Redesigning an antibody Fv against a DUF3019 domain-containing protein from Spongiibacter

The target is a DUF3019 domain-containing protein from Spongiibacter, and the sequence used may be only one domain of it. The binder is an antibody Fv, a heavy-chain and a light-chain variable domain. Each structure and each ranking below is a prediction model's opinion of the interface, and nothing here was measured in a laboratory. Residues are numbered sequentially along each chain as shown, not by an antibody scheme.

Target sequence: MKAVMATKVLIGCLSVSAWCYGAEPEQCLNWTVETHNSASKASSCAYYMRDKVSTRFLVQNQCESRVSGVFSYTREDAVRPLSVQAFDVEPGEVEEVANPCDEAGDWRIQVSQVSY

Starting design, heavy chain then light chain: VH: QVQLQESGPGLVKPSETLSLTCTVSGGSISNSNYSWGWIRQPPGKGLEWIGSIDGNGSTKYNPSLKSRVTISVDTSKNQFSLKMNSMTAADTAVYYCARREISQFWFGTEEGPKGLDYWGQGTLVTVSS VL: QSALTQPPSVSGAPGQRVAISCTGSSANIGGDYAVHWYQQLPRTAPKLLIYGNTNRASGVPDRFSGSQSGTSASLVITGLQPEDEADYFCQSYDDSLRARVFGTGTKVTVL

Structure prediction before any mutation:
Amino acid sequence: MKAVMATKVLIGCLSVSAWCYGAEPEQCLNWTVETHNSASKASSCAYYMRDKVSTRFLVQNQCESRVSGVFSYTREDAVRPLSVQAFDVEPGEVEEVANPCDEAGDWRIQVSQVSY
Amino acid sequence: QVQLQESGPGLVKPSETLSLTCTVSGGSISNSNYSWGWIRQPPGKGLEWIGSIDGNGSTKYNPSLKSRVTISVDTSKNQFSLKMNSMTAADTAVYYCARREISQFWFGTEEGPKGLDYWGQGTLVTVSS
Amino acid sequence: QSALTQPPSVSGAPGQRVAISCTGSSANIGGDYAVHWYQQLPRTAPKLLIYGNTNRASGVPDRFSGSQSGTSASLVITGLQPEDEADYFCQSYDDSLRARVFGTGTKVTVL
């Protein structure tokens, strides 16, 4: 079993500078995607589901204030979300927003309504 | 502007392996917002999805063909390839490569799933003894 | 057998309205999987017209429109032009087949 390391979503700037940060709360959230097989304790898949993969979505609030928003996931080719989750994260904290179990783990993610 | 071009042999003998390459220009194949697919069309017939590969090398296959299909990517050449084993006359078709936007994360509003927005010209592959 | 069925042909005079149906099932269109539409001019590669049920691709005239209801989708061409004479294919995902699927195709003839 292997966890996939964190992936940052970058909007606007590849280099850190004071005038590129701090304007929008979306820009100081750090999203991590982990993939686990059914044998892992971190997996949402039942142990007998050996052909299935759990996809664990984590958000870390790297902003100076509390941040809230809406997280949804959808099958890649589907129009409507399968799940819509609110999140509300204190500065410096990490929250698991979702951990769906599926055959492929290829989810399409939308993050919206992000605010202080 | 992205352009896709198929290359490979136009004639394959029965039971042999087809090997096709799609060369991408005007964009990077390793861009994680896109997947790269293979589609075929027998002469005078409809379209069949074969499979796809994304910039990270993750593959999806049509289960009806999966046992004999391999799709791979070569990021250094900005190319992706199709290998199809055990060719028969039923596999005679025009083979297309195409691109699809798949971005994993969307912030704000998005318009939903995307279609195949760029296609190669297609290459005819005939399976004949 | 095709998971998405289209009429083999439709025809209309210039300026008329034609509609092309794409009939699926609960495993594809009825499962909220998006429908895309492609135009294939004679001896050319397909070209994306409509994606995500209703969105026109860049450069596609507004006389082309898509819709979805229940297990079916429709492509409508208003103000039919001679250059619209082509084959048209719908495309979706089928969860029971675990595959992207194309419709059977419809030849549009301009009279």

In the predicted complex, the starting design sat on a patch made of target strands (W31, V33, F57, F71, T74 and R108 to S112) and neighboring loops (R75 to R80, D106 and W107). Heavy-chain CDR-H3 did most of the work. F105 lay against target W31, V33, F57, I109 and V111, while Q104, W106 and G108 formed backbone-to-backbone hydrogen bonds with the strand at I109 and V111. Around this center were charged pairs: heavy-chain K60 with target E76 and D106, heavy-chain R100 and light-chain R100 with target E76 and D77, and heavy-chain E110 with target R108. Heavy-chain P113 and light-chain D32, Y33, A34 and Y93 covered the loop from R75 to R80. The starting design was the first reference, and each trial was compared with the best design so far.

The first trial made two CDR-H3 substitutions, heavy-chain W106N/P113H. It was predicted to rank far worse, so the reference stayed as it was. W106 had been hydrogen bonded through its backbone to target I109 and V111, and P113 had rested on target D77, A78, V79 and R108. The model could not place either new side chain with confidence. Both changes put a polar side chain where a nonpolar one had been, which may have cost contact, but the pair cannot show which mattered more.

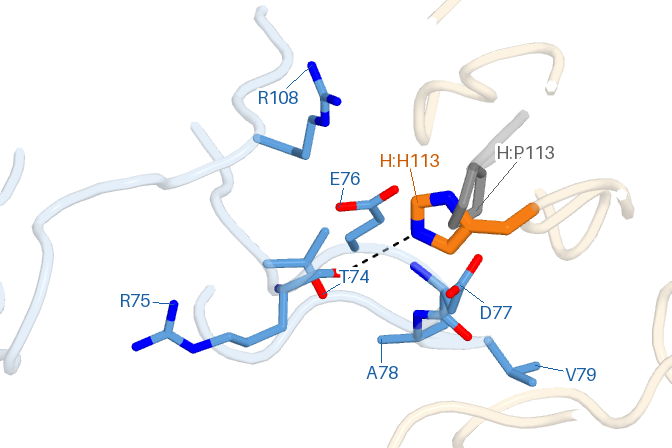
Heavy-chain P113H, old side chain gray and new one orange, with target residues including D77, A78, V79 and R108 in blue. Dashes in these pictures mark polar contacts in a single prediction; some don't hold up in repeat predictions, and the text doesn't count them.

The second trial combined heavy-chain S103K in CDR-H3 with light-chain D32N in CDR-L1. A predicted gain followed, and the double variant became the reference. D32 had formed a salt bridge with target R80. N32 gave that up, but its side chain hydrogen bonded to the backbone of R80 and it also touched V79, while the backbone bond to V79 remained. Heavy-chain position 103 made only slight contact with target R108 before and after. These contacts do not clearly explain the gain, and the two substitutions were not separated.

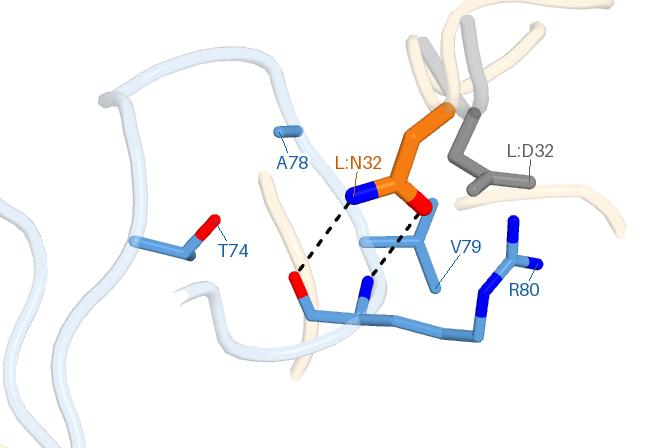
Light-chain D32N beside target T74, A78, V79 and R80.

The third trial changed one residue at the center of CDR-H3, heavy-chain F105E. The predicted loss was large, and the substitution was dropped. F105 had been surrounded by target V9, W31, V33, F57, I109 and V111, nearly all of them nonpolar. No reliable position was predicted for E105. The likely reason is that a negative charge is poorly suited to a greasy pocket that offers it no partner.

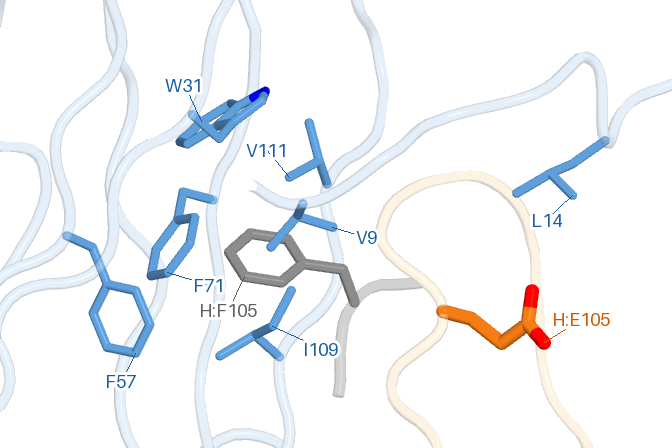
Heavy-chain F105E at the target surface formed by V9, L14, W31, F57, F71, I109 and V111.

Next came heavy-chain K60Y in CDR-H2 with light-chain N53E in CDR-L2. This pair was expected to rank far worse, and the reference was kept. K60 had bridged target E76 and D106, two acidic residues, whereas N53 had only grazed target V79. Neither replacement was placed with confidence. Tyrosine has no positive charge to offer that acidic pair, a plausible source of the loss, though E53 may have contributed.

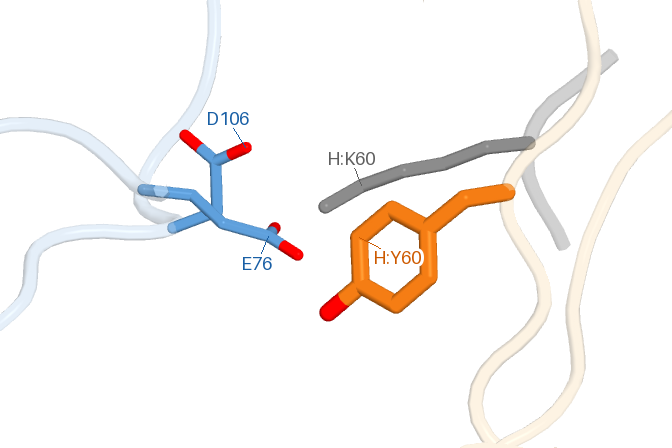
Heavy-chain K60Y facing target E76 and D106.

The fifth trial returned to CDR-H3 position 113, this time alone, with heavy-chain P113R. The prediction was again far worse, and proline stayed. P113 had been in contact with target D77, A78, V79 and R108, and the model was unsure where R113 would go. A long, charged side chain probably cannot replace a compact nonpolar one here, even with acidic D77 close by.

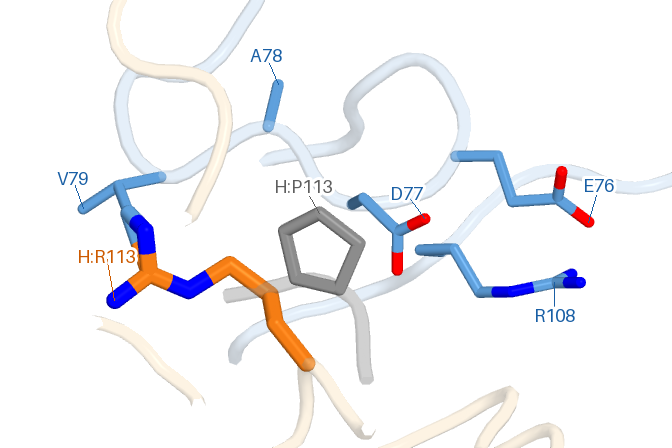
Heavy-chain P113R near target E76, D77, A78, V79 and R108.

The sixth trial paired heavy-chain K60Y with heavy-chain W106Q. It too was modelled as far worse than the reference. K60 lost its salt bridges to target E76 and D106. W106 had touched target R108 and formed backbone hydrogen bonds with I109 and V111, and neither new residue had a trustworthy placement. Loss of lysine's charge and of tryptophan's large aromatic surface could each have hurt, and the trial does not divide the blame.

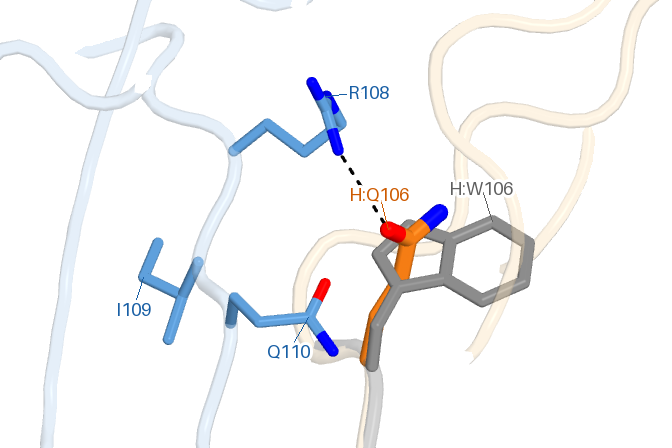
Heavy-chain W106Q beside target R108, I109 and Q110.

The seventh trial made a conservative swap in CDR-L3, light-chain R100K. The predicted ranking was essentially level, so the reference did not change. R100 had formed salt bridges with both target E76 and D77, and K100 kept only the one with D77. Retaining the positive charge probably preserved most of what this position offers.

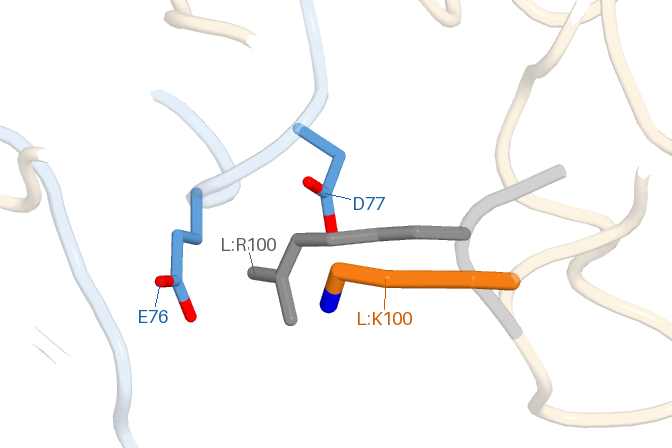
Light-chain R100K opposite target E76 and D77.

Two CDR-H3 positions changed in the eighth trial, heavy-chain Q104F/G108V. The computed result was far worse, and both were discarded. The Q104 side chain had hydrogen bonded to the backbone of target W107, and its backbone had paired with I109. G108 had paired with V111 through its backbone. Neither F104 nor V108 could be placed confidently. The added bulk may have disturbed the close backbone contact, but the trial cannot say at which position.

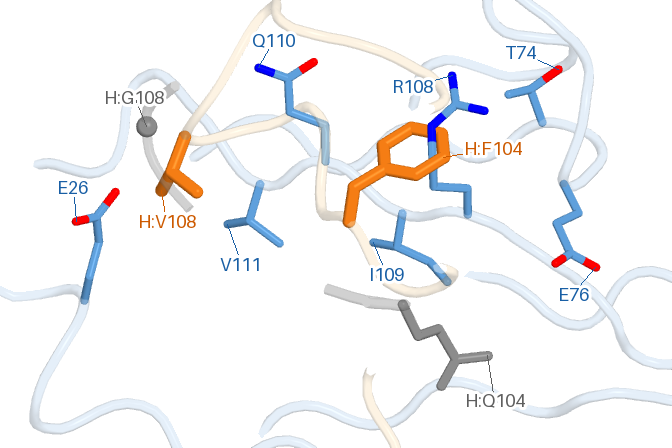
Heavy-chain Q104F/G108V laid onto the earlier design's pose, near target E76, R108, I109, Q110 and V111.

The ninth trial put two acids into CDR-H3, heavy-chain G108E/G112D. It was predicted to rank worse, though not by the widest margin seen, and the glycines were retained. E108 lost the backbone pairing with target V111 and made a backbone hydrogen bond to Q110 instead. D112, like G112 before it, had little contact with target R108, now with a slight touch on V79. Heavy-chain E111 gained a backbone hydrogen bond to R108, evidently not enough to compensate. The lost pairing at V111 is the clearest candidate for the drop.

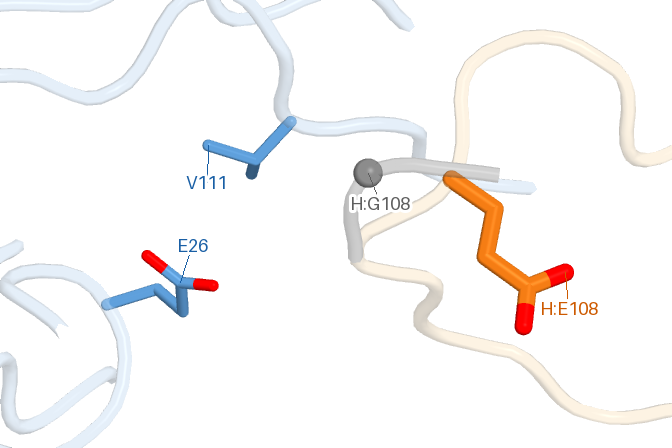
Heavy-chain G108E near target E26 and V111.

The tenth trial used heavy-chain Q104R/E110D, again in CDR-H3. This was a predicted gain, and the reference now carried both substitutions along with K103 and light-chain N32. R104 formed salt bridges with target E76 and D106 and kept the backbone pairing with I109, although the former side-chain bond to the backbone of W107 was gone. D110 bridged target R108 and still lay against Q110, while P113 lost its contact with R108. Better charge matching on both sides is a reasonable explanation, but the pair was tested only together.

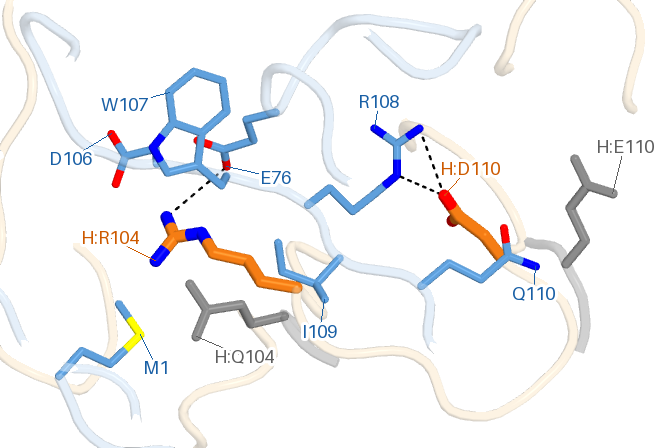
Heavy-chain Q104R/E110D with target E76, D106, W107, R108, I109 and Q110.

The eleventh trial brought glutamate back to position 105 beside a new residue, heavy-chain F105E/G108H. The outcome was a large predicted loss, and the reference held. F105 had covered target W31, F57, I109 and V111, whereas E105 ended up against target K2. H108 was left with slight contact to I109, Q110 and V111 and no backbone hydrogen bonds, and R104 and W106 lost theirs as well. The loop appears to have let go of the strand, consistent with a charge being unwelcome in the nonpolar pocket, though H108 may share responsibility.

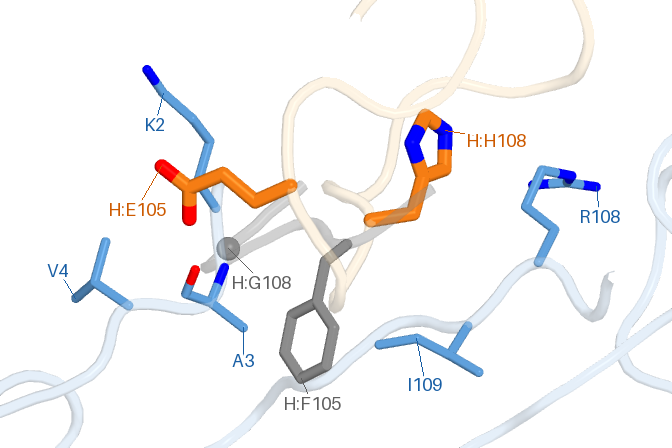
Heavy-chain F105E/G108H, with the old binder laid onto the new pose, near target K2, A3, V4, R108 and I109.

In the twelfth trial, two prolines entered CDR-H3 as heavy-chain R100P/I102P. The variant was modelled as far worse and was not kept. R100 had formed salt bridges with target E76 and D77, while I102 had made only minor contact with E76. Neither proline had a dependable placement. Losing arginine's charge is one likely cost, and proline's rigidity may have reshaped the loop.

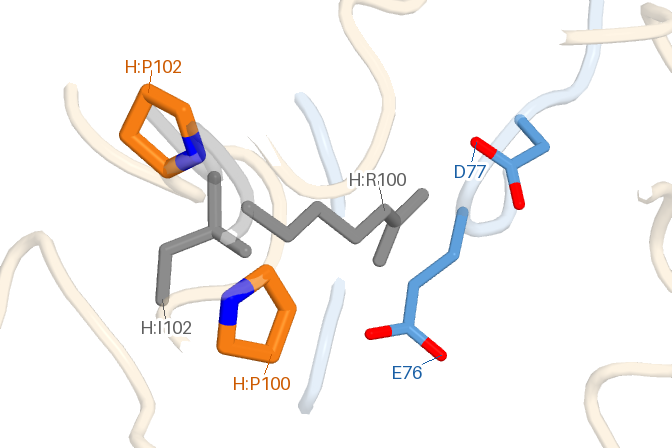
Heavy-chain R100P/I102P facing target E76 and D77.

The thirteenth trial spanned both chains with heavy-chain G108N and light-chain Y33D. It came out about even with the reference, which therefore stayed. N108 preserved the backbone hydrogen bonds to target Q110 and V111. D33 lost most of the contact Y33 had made with R75, D77 and A78, but nearby light-chain N32 gained a side-chain hydrogen bond to the backbone of V79. Heavy-chain F107 moved its contact from target W31 to E26. These shifts may have offset one another.

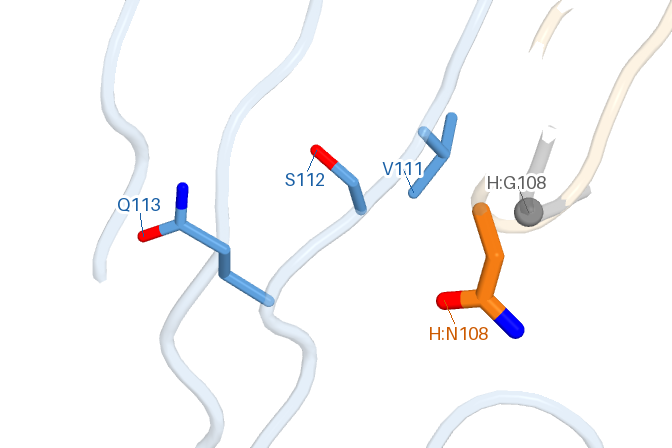
Heavy-chain G108N beside target V111, S112 and Q113.

The fourteenth trial tested heavy-chain G108R by itself. The prediction was worse, and glycine remained. R108 on the heavy chain kept its backbone hydrogen bond to target Q110 but lost the pairing with V111, while F107 gained contact with target E26. A long, charged side chain seems hard to fit here without disturbing the backbone pairing.

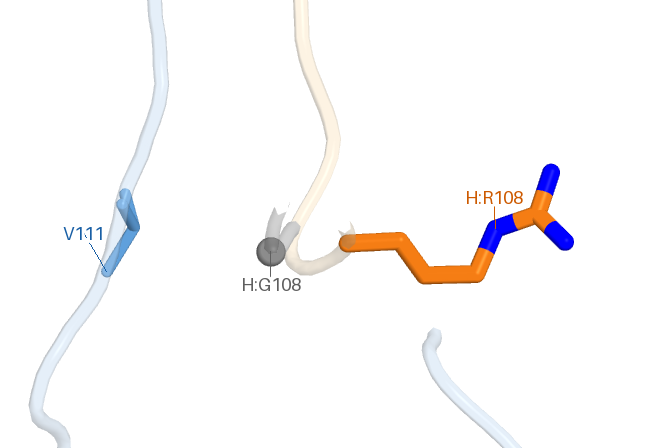
Heavy-chain G108R near target V111.

The fifteenth trial isolated another CDR-H3 position with heavy-chain R100H. It ranked worse in the prediction, so arginine was retained. R100 had bridged target E76 and D77, and H100 made only faint contact with either. Histidine is shorter and often uncharged, which probably weakened its attraction to the two acids.

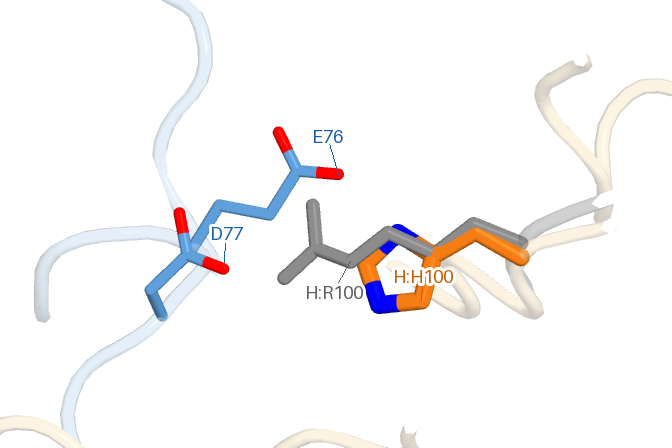
Heavy-chain R100H opposite target E76 and D77.

The sixteenth trial placed a lysine late in CDR-H3 with heavy-chain G112K. The computed ranking was practically unchanged, and the reference stood. K112 rested on target V79, where G112 had made only slight contact with R108. Elsewhere, W106 and T109 gained contacts with Q110, but D110 lost its touch on R108 and light-chain R100 lost its salt bridge with E76. Gains and losses appear to have roughly cancelled.

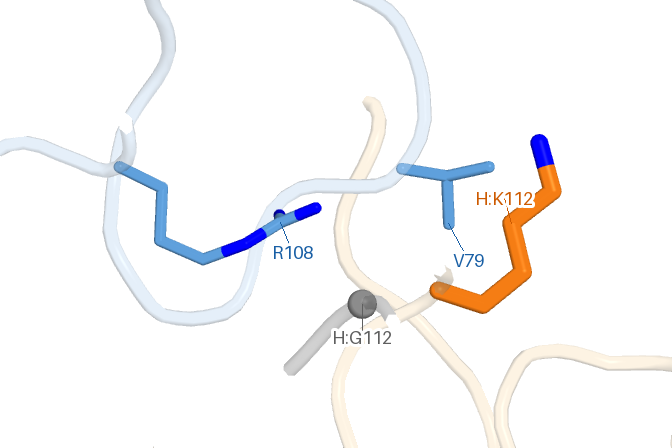
Heavy-chain G112K near target V79 and R108.

The seventeenth trial revisited the central aromatic residue with heavy-chain F105W. A predicted gain resulted, and the variant became the new reference. F105 had covered target W31, F57, I109 and V111, and W105 reached those plus V33 and F71. Heavy-chain R104 also gained a side-chain hydrogen bond to the backbone of D106, while light-chain R98 lost its salt bridge with target E103. The larger aromatic surface probably filled the nonpolar pocket more fully.

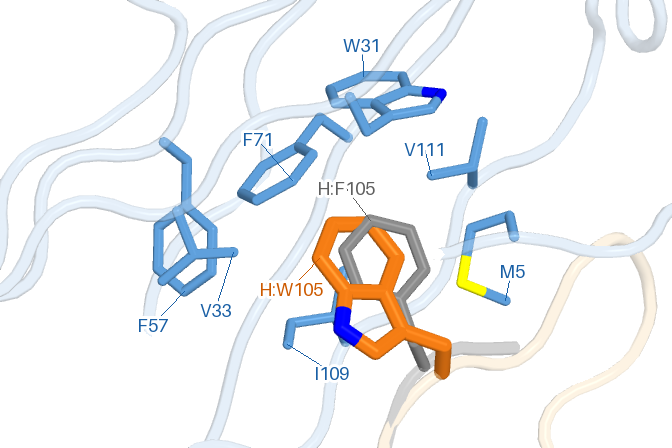
Heavy-chain F105W among target M5, W31, V33, F57, F71, I109 and V111.

That variant was the overall best, predicted to rank far better than the starting design. It carried heavy-chain S103K, Q104R, F105W and E110D and light-chain D32N.

Final design, heavy chain then light chain: VH: QVQLQESGPGLVKPSETLSLTCTVSGGSISNSNYSWGWIRQPPGKGLEWIGSIDGNGSTKYNPSLKSRVTISVDTSKNQFSLKMNSMTAADTAVYYCARREIKRWWFGTDEGPKGLDYWGQGTLVTVSS VL: QSALTQPPSVSGAPGQRVAISCTGSSANIGGNYAVHWYQQLPRTAPKLLIYGNTNRASGVPDRFSGSQSGTSASLVITGLQPEDEADYFCQSYDDSLRARVFGTGTKVTVL

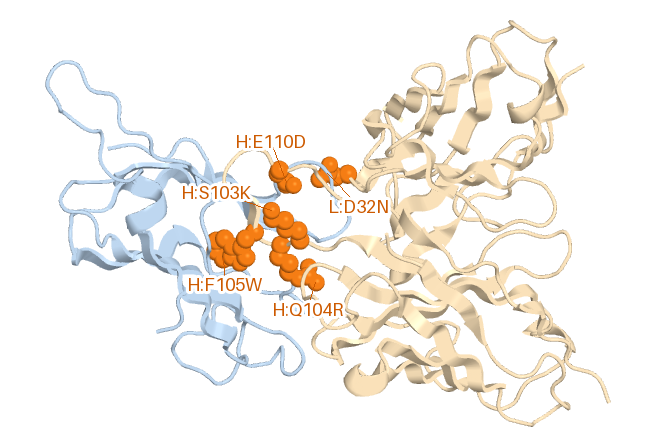
The whole final complex, target pale blue and binder pale orange, with the substituted side chains as orange spheres.

The predictions favor a binder that fills the nonpolar pocket formed by target W31, V33, F57, F71, I109 and V111 with a large aromatic side chain at heavy-chain position 105. Tryptophan ranked better than phenylalanine there, and glutamate ranked far worse both alone and in a pair. On either side, the CDR-H3 backbone should keep its hydrogen bonds to I109 and V111. At position 108, glycine is the safe choice. Asparagine held those bonds and ranked level alongside another change, whereas arginine alone, and glutamate in a pair, lost the V111 pairing and ranked worse. Valine and histidine were tried there only in pairs that ranked far worse.

Target E76, D77 and D106 call for positive charge. Arginine suits heavy-chain position 100, where histidine ranked worse, and light-chain position 100 accepts either arginine or lysine. Arginine at heavy-chain 104 looks favorable, as does aspartate at 110 facing target R108, though these two were only tested together. Lysine at heavy-chain 60 is worth keeping, since tyrosine appeared there only in pairs that fared badly.

Proline at heavy-chain 113 should stay, because arginine alone was enough for a large predicted loss. Tryptophan at 106 also deserves caution, although its polar replacements were never tested alone. Light-chain asparagine at 32 and heavy-chain lysine at 103 came with a gain that the contacts do not clearly explain. Heavy-chain 112 tolerated lysine, so it offers some freedom. The main things to avoid are a charge in the nonpolar pocket, the loss of positive charge facing the acidic residues, and any change that pulls CDR-H3 away from the target strand.